Mutations in a minibinder against an abscisic acid receptor PYL12-like protein

Target, a PYL12-like abscisic acid receptor from Mesangiospermae: MVRLHHTPDFLPNQCGSCLTQTVSAPLPLVWSLVRQFANPQAYKQFVRSCRVVAGDGGTAGSLREVTVVSGLPACCSRERLDLLDDELHVMVFSIVGGDHRLVNYRSTTTLHEDDREEEGEGAAGRPDDNRTTVIESYVVDVPKDSNEEDTRSFAETIIRCNLRSLAEVSEKMACALKA

Starting binder, 72 residues: QPEDISDEILKKFSLRDLESLLELLEIALREYRRWADGGGGDDDPYLKTIRRNMNKARRQIEEKRREERRRQ

Co-folded model of the target and the binder:
């Protein structure tokens, strides 16, 4: 799984890493949030607004303009949807412009069911044992006036914040649906 | 150019999100200093704004940590 989608070839001045988040919610529910290219604020806490400026927002080639909450070290981002595969649960997008420090950034997100789910939910086990593993990796340029560690820390902090929020939102939604 | 983060916005973030915000600002400050090394001084408006936002974030982090200690 990780090796199919999360092992990119790096150019000499690039770096990347791979982050994993376990979510106590069914995969279709988590995917319903991740797949919303036109609505990243469904779980991304630092996004103030999003507008689709090209395409329909759900097919490859769609372009979104994202603004961030005031005071962050960025103000806007222009991002292209590269791949949205509802069968395999794969989303790839690239940052193609904007006022920020992530140059030639590309993100790949995949969702996977936890193989340790208990069959017989509702019979003997806990009713909310459904789990989804979310994997997000990225590739980005390392600026000449920076270093790999700072570049990686910046991207990872953003991704970690987003993935934790995705888990919280998904788990709240899953809990509400079981009521 | 970054703007000041309002205290209202900062209060809405969780402790964990505030810690992430502070880390992003710290990285941005280091990268900006390296980028502008031959340019402006301590009076650079961008640097002043980042430092103010970092200080605001630190104060809100301390306040939320105090709140957690009071519950224990």
């Amino acid at each position: 799984m990780v090796r199919l989608h999360h092992t990119p070839d790096f150019l000499p001045n690039q770096c990347g890493s791979c982050l994993t988040q376990t979510v106590s919610a069914p995969l279709p529910l988590v995917w319903s949030l991740v797949r919303q290219f036109a609505n990243p604020q469904a779980y991304k806490q630092f996004v103030r607004s999003c507008r689709v400026v090209a395409g329909d927002g759900g097919t490859a080639g769609s372009l979104r303009e994202v603004t961030v909450v005031s005071g962050l070290p960025a103000c806007c981002s222009r991002e292209r949807l590269d791949l949205l595969d509802d069968e395999l649960h794969v989303m790839v997008f690239s940052i193609v412009g904007g006022d920020h420090r992530l140059v030639n950034y590309r993100s790949t997100t995949t969702l996977h069911e936890d193989d340790r789910e208990e069959e017989g939910e509702g019979a003997a086990g806990r009713p909310d044992d459904n789990r989804t593993t979310v994997i997000e990796s990225y590739v980005v340029d390392v600026p000449k006036d920076s270093n790999e560690e700072d570049t990686r820390s910046f991207a990872e902090t953003i991704i970690r914040c987003n993935l934790r929020s995705l888990a919280e939102v998904s788990e709240k939604m899953a809990c509400a649906l079981k009521a | 150019q970054p703007e000041d983060i309002s205290d209202e916005i900062l209060k809405k973030f969780s402790l964990r999100d505030l810690e992430s915000l502070l880390e992003l600002l710290e990285i941005a400050l280091r990268e900006y200093r390296r980028w502008a090394d031959g340019g402006g001084g301590d009076d650079d408006p961008y640097l002043k704004t980042i430092r103010r936002n970092m200080n605001k974030a630190r104060r809100q982090i301390e306040e939320k940590r105090r709140e957690e200690r009071r519950r224990q």

The site comprises a helical stretch of the target from D150 to R164 and neighboring loops, which carry F46, V69 to P73, and R101. Its hydrophobic center includes F46, F154 and I158, with charged residues around the rim. The binder meets it mainly through its second helix. All structures and outcomes here are computed, and none is measured. Each step is compared with the working design, the best binder up to that point.

Under step 1, R to F at position 16, the interface is predicted to become much stronger. Binder R16 forms a salt bridge with target E168 but sits beside the like-charged R164. F16 gives up that bridge and packs against target R160, C161 and R164. Replacing repulsion with a ring that can lie along the arginine side chains probably explains the gain. This becomes the working design.

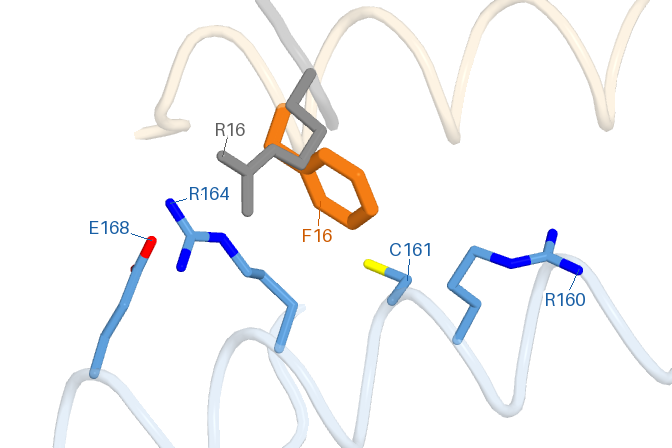
R to F at position 16 near target R160, C161, R164 and E168, with the old side chain gray, the new one orange and target residues blue. Each close-up shows one of several predicted models, with close polar atoms joined by dashes; the description keeps to bonds found in a majority of the models.

Step 2 combines F to D at position 16, L to A at 21, E to N at 31 and R to K at 34, and tends to leave predicted binding alone. D16 pairs with target R164 but approaches the like-charged E168, while A21 keeps target F46 and loses L72. N31 and K34 give up salt bridges to target R101 and D150, respectively. Both hydrogen-bond to S146, and N31 also bonds to D150. Gains and losses may cancel, and the working design stands.

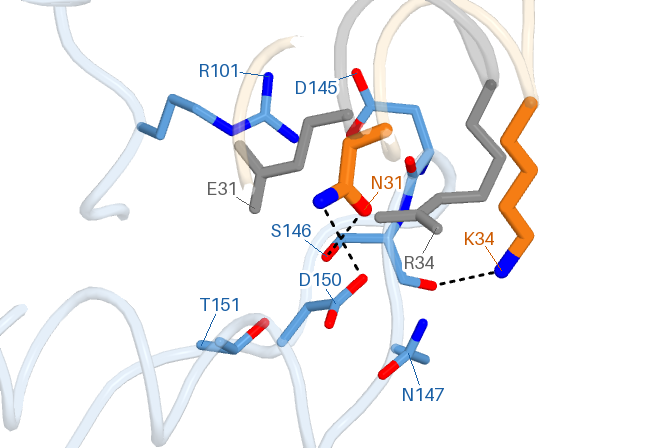
E to N at position 31 and R to K at 34, with target R101, S146, N147 and D150.

Step 3 introduces F to H at position 16, L to N at 21, L to F at 25 and R to Q at 34. The modelled binder fares far worse and has no reliable placement on the target. The set makes two hydrophobic contact residues polar and removes the charge that pairs with target D150, but no single cause can be identified. It is discarded.

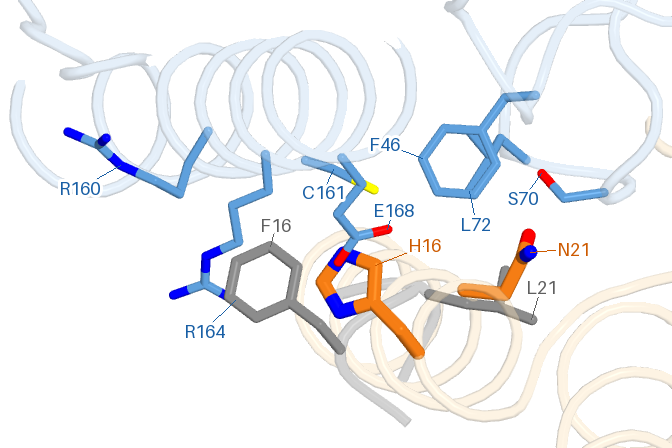
F to H at position 16 and L to N at 21, with target F46, L72, R160, C161 and R164.

Consider step 4: E to L at position 23, L to F at 25, R to M at 30 and Y to I at 46. Computed affinity is sharply lowered. F25 adds packing on target G71, L72 and P73, but L23 cannot hydrogen-bond to T157, and M30 loses the salt bridge to D150. I46 makes no lasting contact. The polar losses may outweigh the new packing, and the set is dropped.

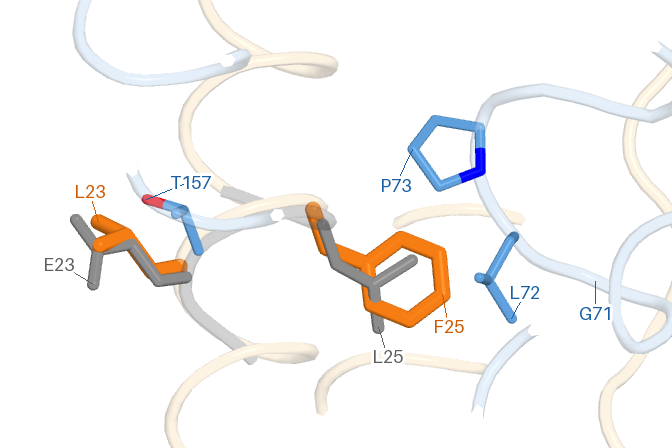
L to F at position 25 and E to L at 23, with target G71, L72, P73 and T157.

Step 5, with E to Y at position 3, I to S at 5, F back to R at 16 and E to Y at 31, seems to hurt predicted binding badly. The binder shifts, with Y3 and S5 leaving target G71. Y31 packs against target P143, D150, T151 and F154 but loses the R101 salt bridge. R16 restores the repulsion with target R164, which, given step 1, probably contributes. None of these mutations is kept.

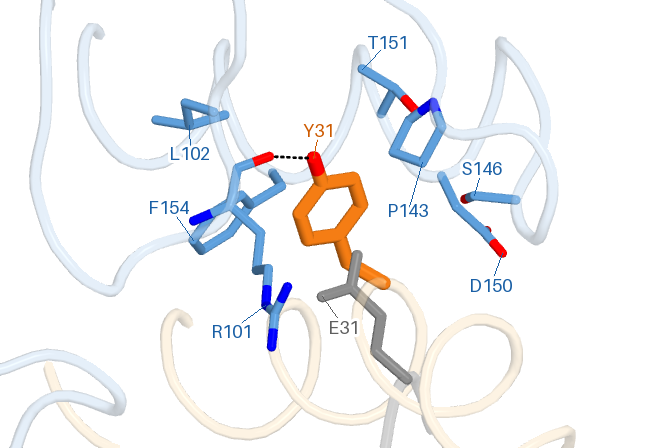
E to Y at position 31, with target R101, P143, D150, T151 and F154.

After step 6, P to N at position 2, E to Q at 3, L to R at 25 and E to D at 31, the binder is expected to show a large loss in affinity. N2 remains peripheral, and Q3 loses the hydrogen bonds to target S70 and G71. R25 brings a charge against target G71, while D31 retains the R101 salt bridge. A loosened hold on the G71 loop is plausible, though no mutation is isolated. The set is rejected.

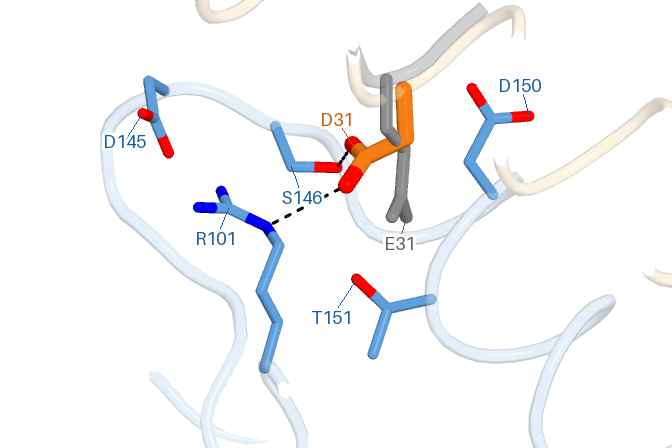
E to D at position 31, with target R101, S146 and D150.

Under step 7, F to Y at position 13, the modelled interface becomes weaker. F13 packs against target Q45, F46 and V69, whereas Y13 retains only F46, and binder D17 also loses Q45. In this setting the added hydroxyl appears to cost packing without finding a partner. The working design is unchanged.

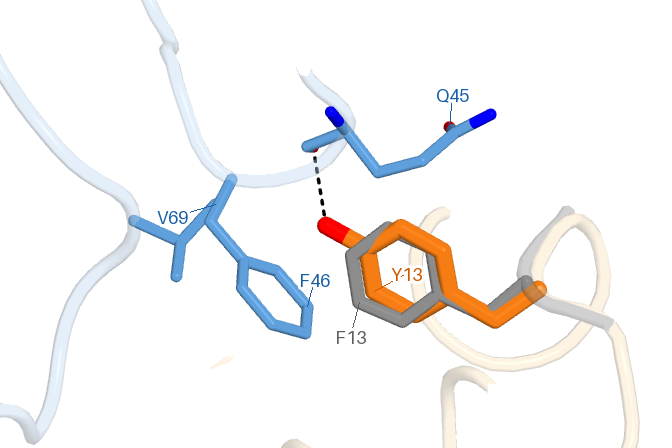
F to Y at position 13, with target Q45, F46 and V69.

Step 8, L to K at position 21, tends to worsen predicted binding. Lysine keeps the leucine's contacts with target F46 and L72 and adds a hydrogen bond to the S70 backbone. That bond probably does not repay the cost of placing a charge against a hydrophobic patch. L21 stays.

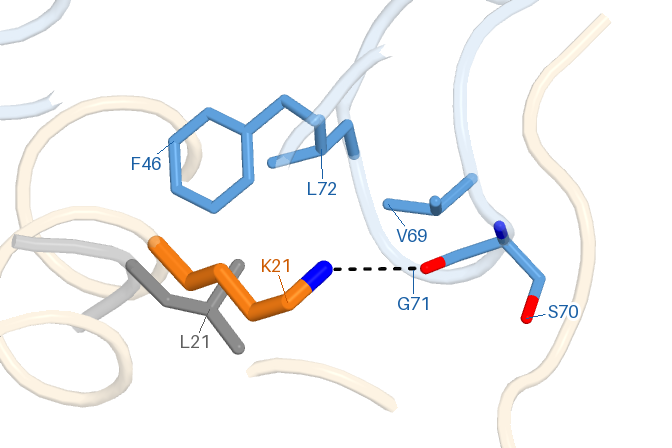
L to K at position 21, with target F46, S70 and L72.

With step 9, I to F at position 5, the binder appears in the model to bind about as tightly. The ring extends the packing from target G71 to S70, but the extra contact brings no clear benefit. I5 is retained.

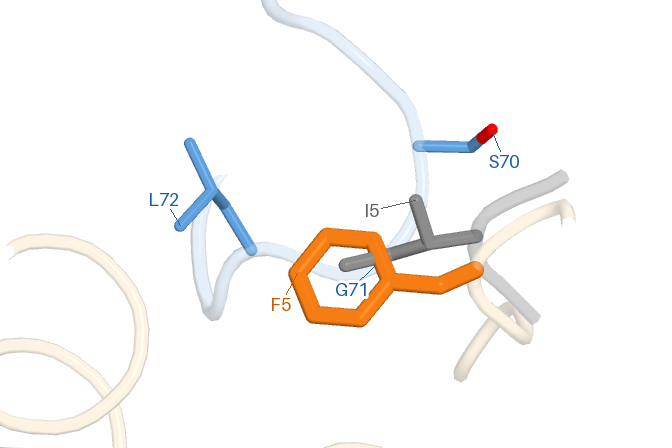
I to F at position 5, with target S70, G71 and L72.

Consider step 10, D to E at position 4. Predicted affinity is neither clearly raised nor lowered. Both acids only graze target S70, so the longer side chain has little to engage. D4 remains.

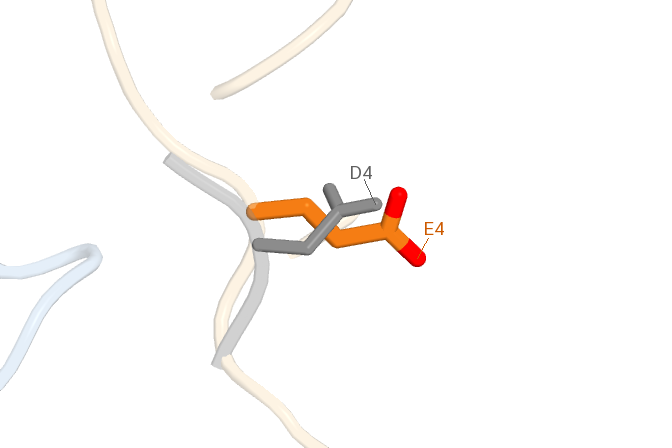
D to E at position 4, with no target residue near enough to be drawn.

Step 11, with D to S at position 4, L to I at 24, I to H at 27 and N to T at 53, seems very damaging to computed binding. I24 keeps the leucine's hydrophobic partners and adds target P73, while H27 holds D150 and F154 but loses S153. S4 stays marginal, and T53 packs on target G71. These contacts do not readily explain so large a loss, although a branched isoleucine and a polar histidine may fit the center poorly. The set is not carried forward.

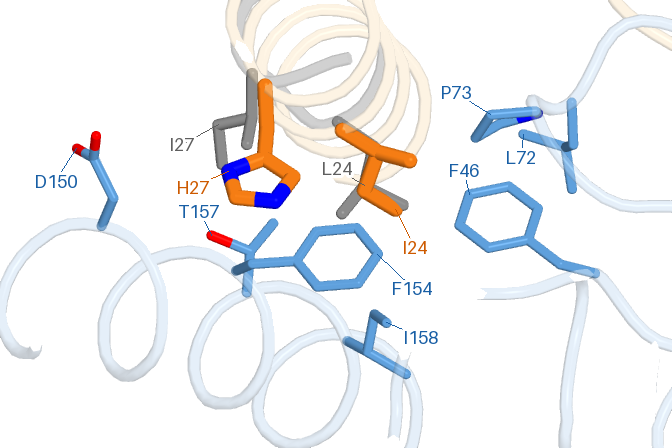
L to I at position 24 and I to H at 27, with target F46, P73, D150, F154, T157 and I158.

After step 12, L to Y at position 24, the binder shows a large predicted loss in affinity, and no dependable complex emerges. L24 sits among target F46, F154, T157 and I158. Tyrosine is probably too bulky or too polar for this pocket, and leucine is kept.

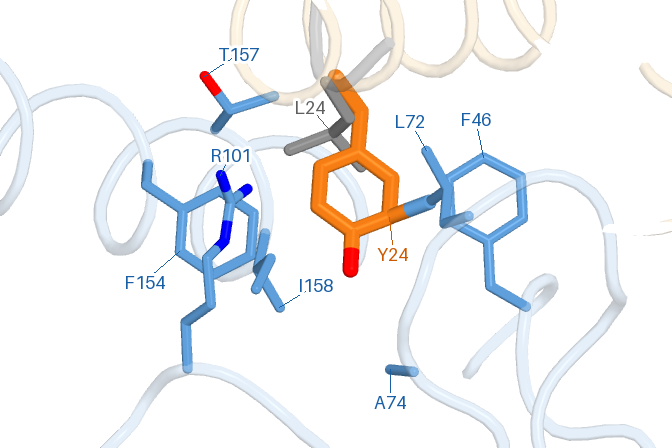
L to Y at position 24, with target F46, F154, T157 and I158.

Under step 13, Y to W at position 46, the interface is predicted to be about as strong. Binder Y46, on the third helix, only brushes target P73, and tryptophan makes no persistent contact. Little is lost or gained, and Y46 stays.

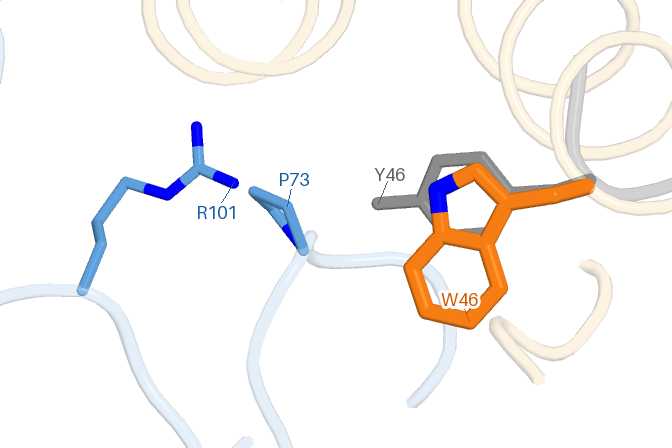
Y to W at position 46, with target P73 and R101.

Step 14 combines F to Y at position 13, D to M at 17, E to K at 23 and I to L at 50, and tends to improve predicted binding. D17 touches only target Q45, whereas M17 packs against Q45, F46 and C161. Y13 keeps target F46 and this time hydrogen-bonds to the Q45 backbone. K23 packs on target T157 without the former hydrogen bond, and position 50 remains out of contact. The methionine's hydrophobic reach is a plausible contributor, but it is not tested alone. Since Y13 by itself is unfavorable in step 7, its partners either compensate for it or change its fit. All four mutations enter the working design.

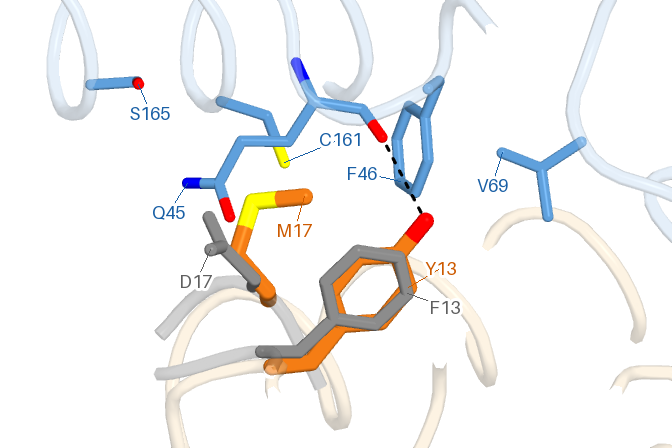
F to Y at position 13 and D to M at 17, with target Q45, F46, V69 and C161.

With step 15, Y to R at position 46, the modelled binder appears to hold the target about as tightly. Like tryptophan, arginine loses the glancing contact with target P73 and forms no stable replacement. The working design is unchanged.

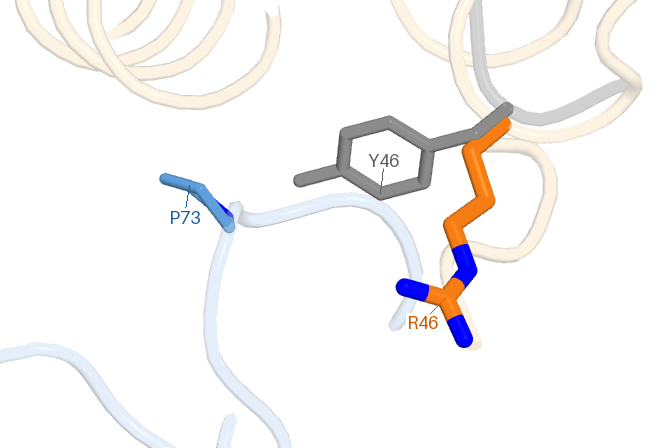
Y to R at position 46, with target P73.

The best design overall carries the mutations of steps 1 and 14, and is predicted to bind far better than the starting binder, with a confidently modelled interface.

Final binder: QPEDISDEILKKYSLFMLESLLKLLEIALREYRRWADGGGGDDDPYLKTLRRNMNKARRQIEEKRREERRRQ

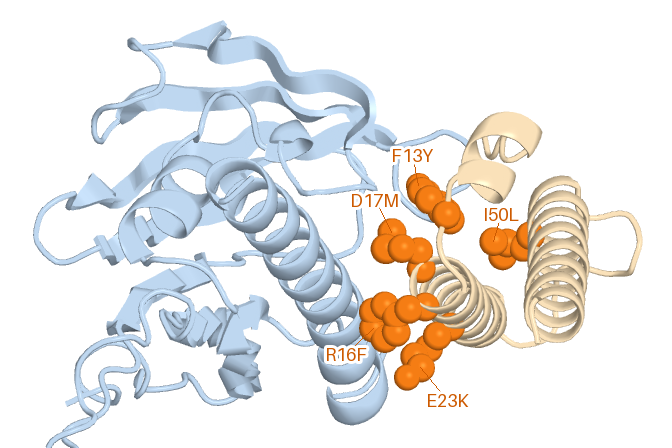
The final complex, with the target pale blue, the binder pale orange and side chains that differ from the start as orange spheres.

For this target, the predictions favor a hydrophobic face on the binder's second helix. The clearest preferences are leucine at 24 in the pocket of target F46, F154, T157 and I158, leucine at 21 against F46 and L72, and phenylalanine at 16 along R160, C161 and R164. Binder I27 extends this face over target F154. M17 and Y13 cover target Q45 and F46, but are supported only as part of a combination.

At the rim, the favored design pairs binder R30 and R34 with target D150, and binder E31 with target R101, although positions 31 and 34 accept other polar residues in one combination. Binder E3 and I5 hold the target loop at S70 and G71. Positions 4, 5 and 46 tolerate the single substitutions tried without clear gain. The predictions argue against arginine at 16, lysine at 21, tyrosine at 24, and tyrosine at 13 introduced on its own.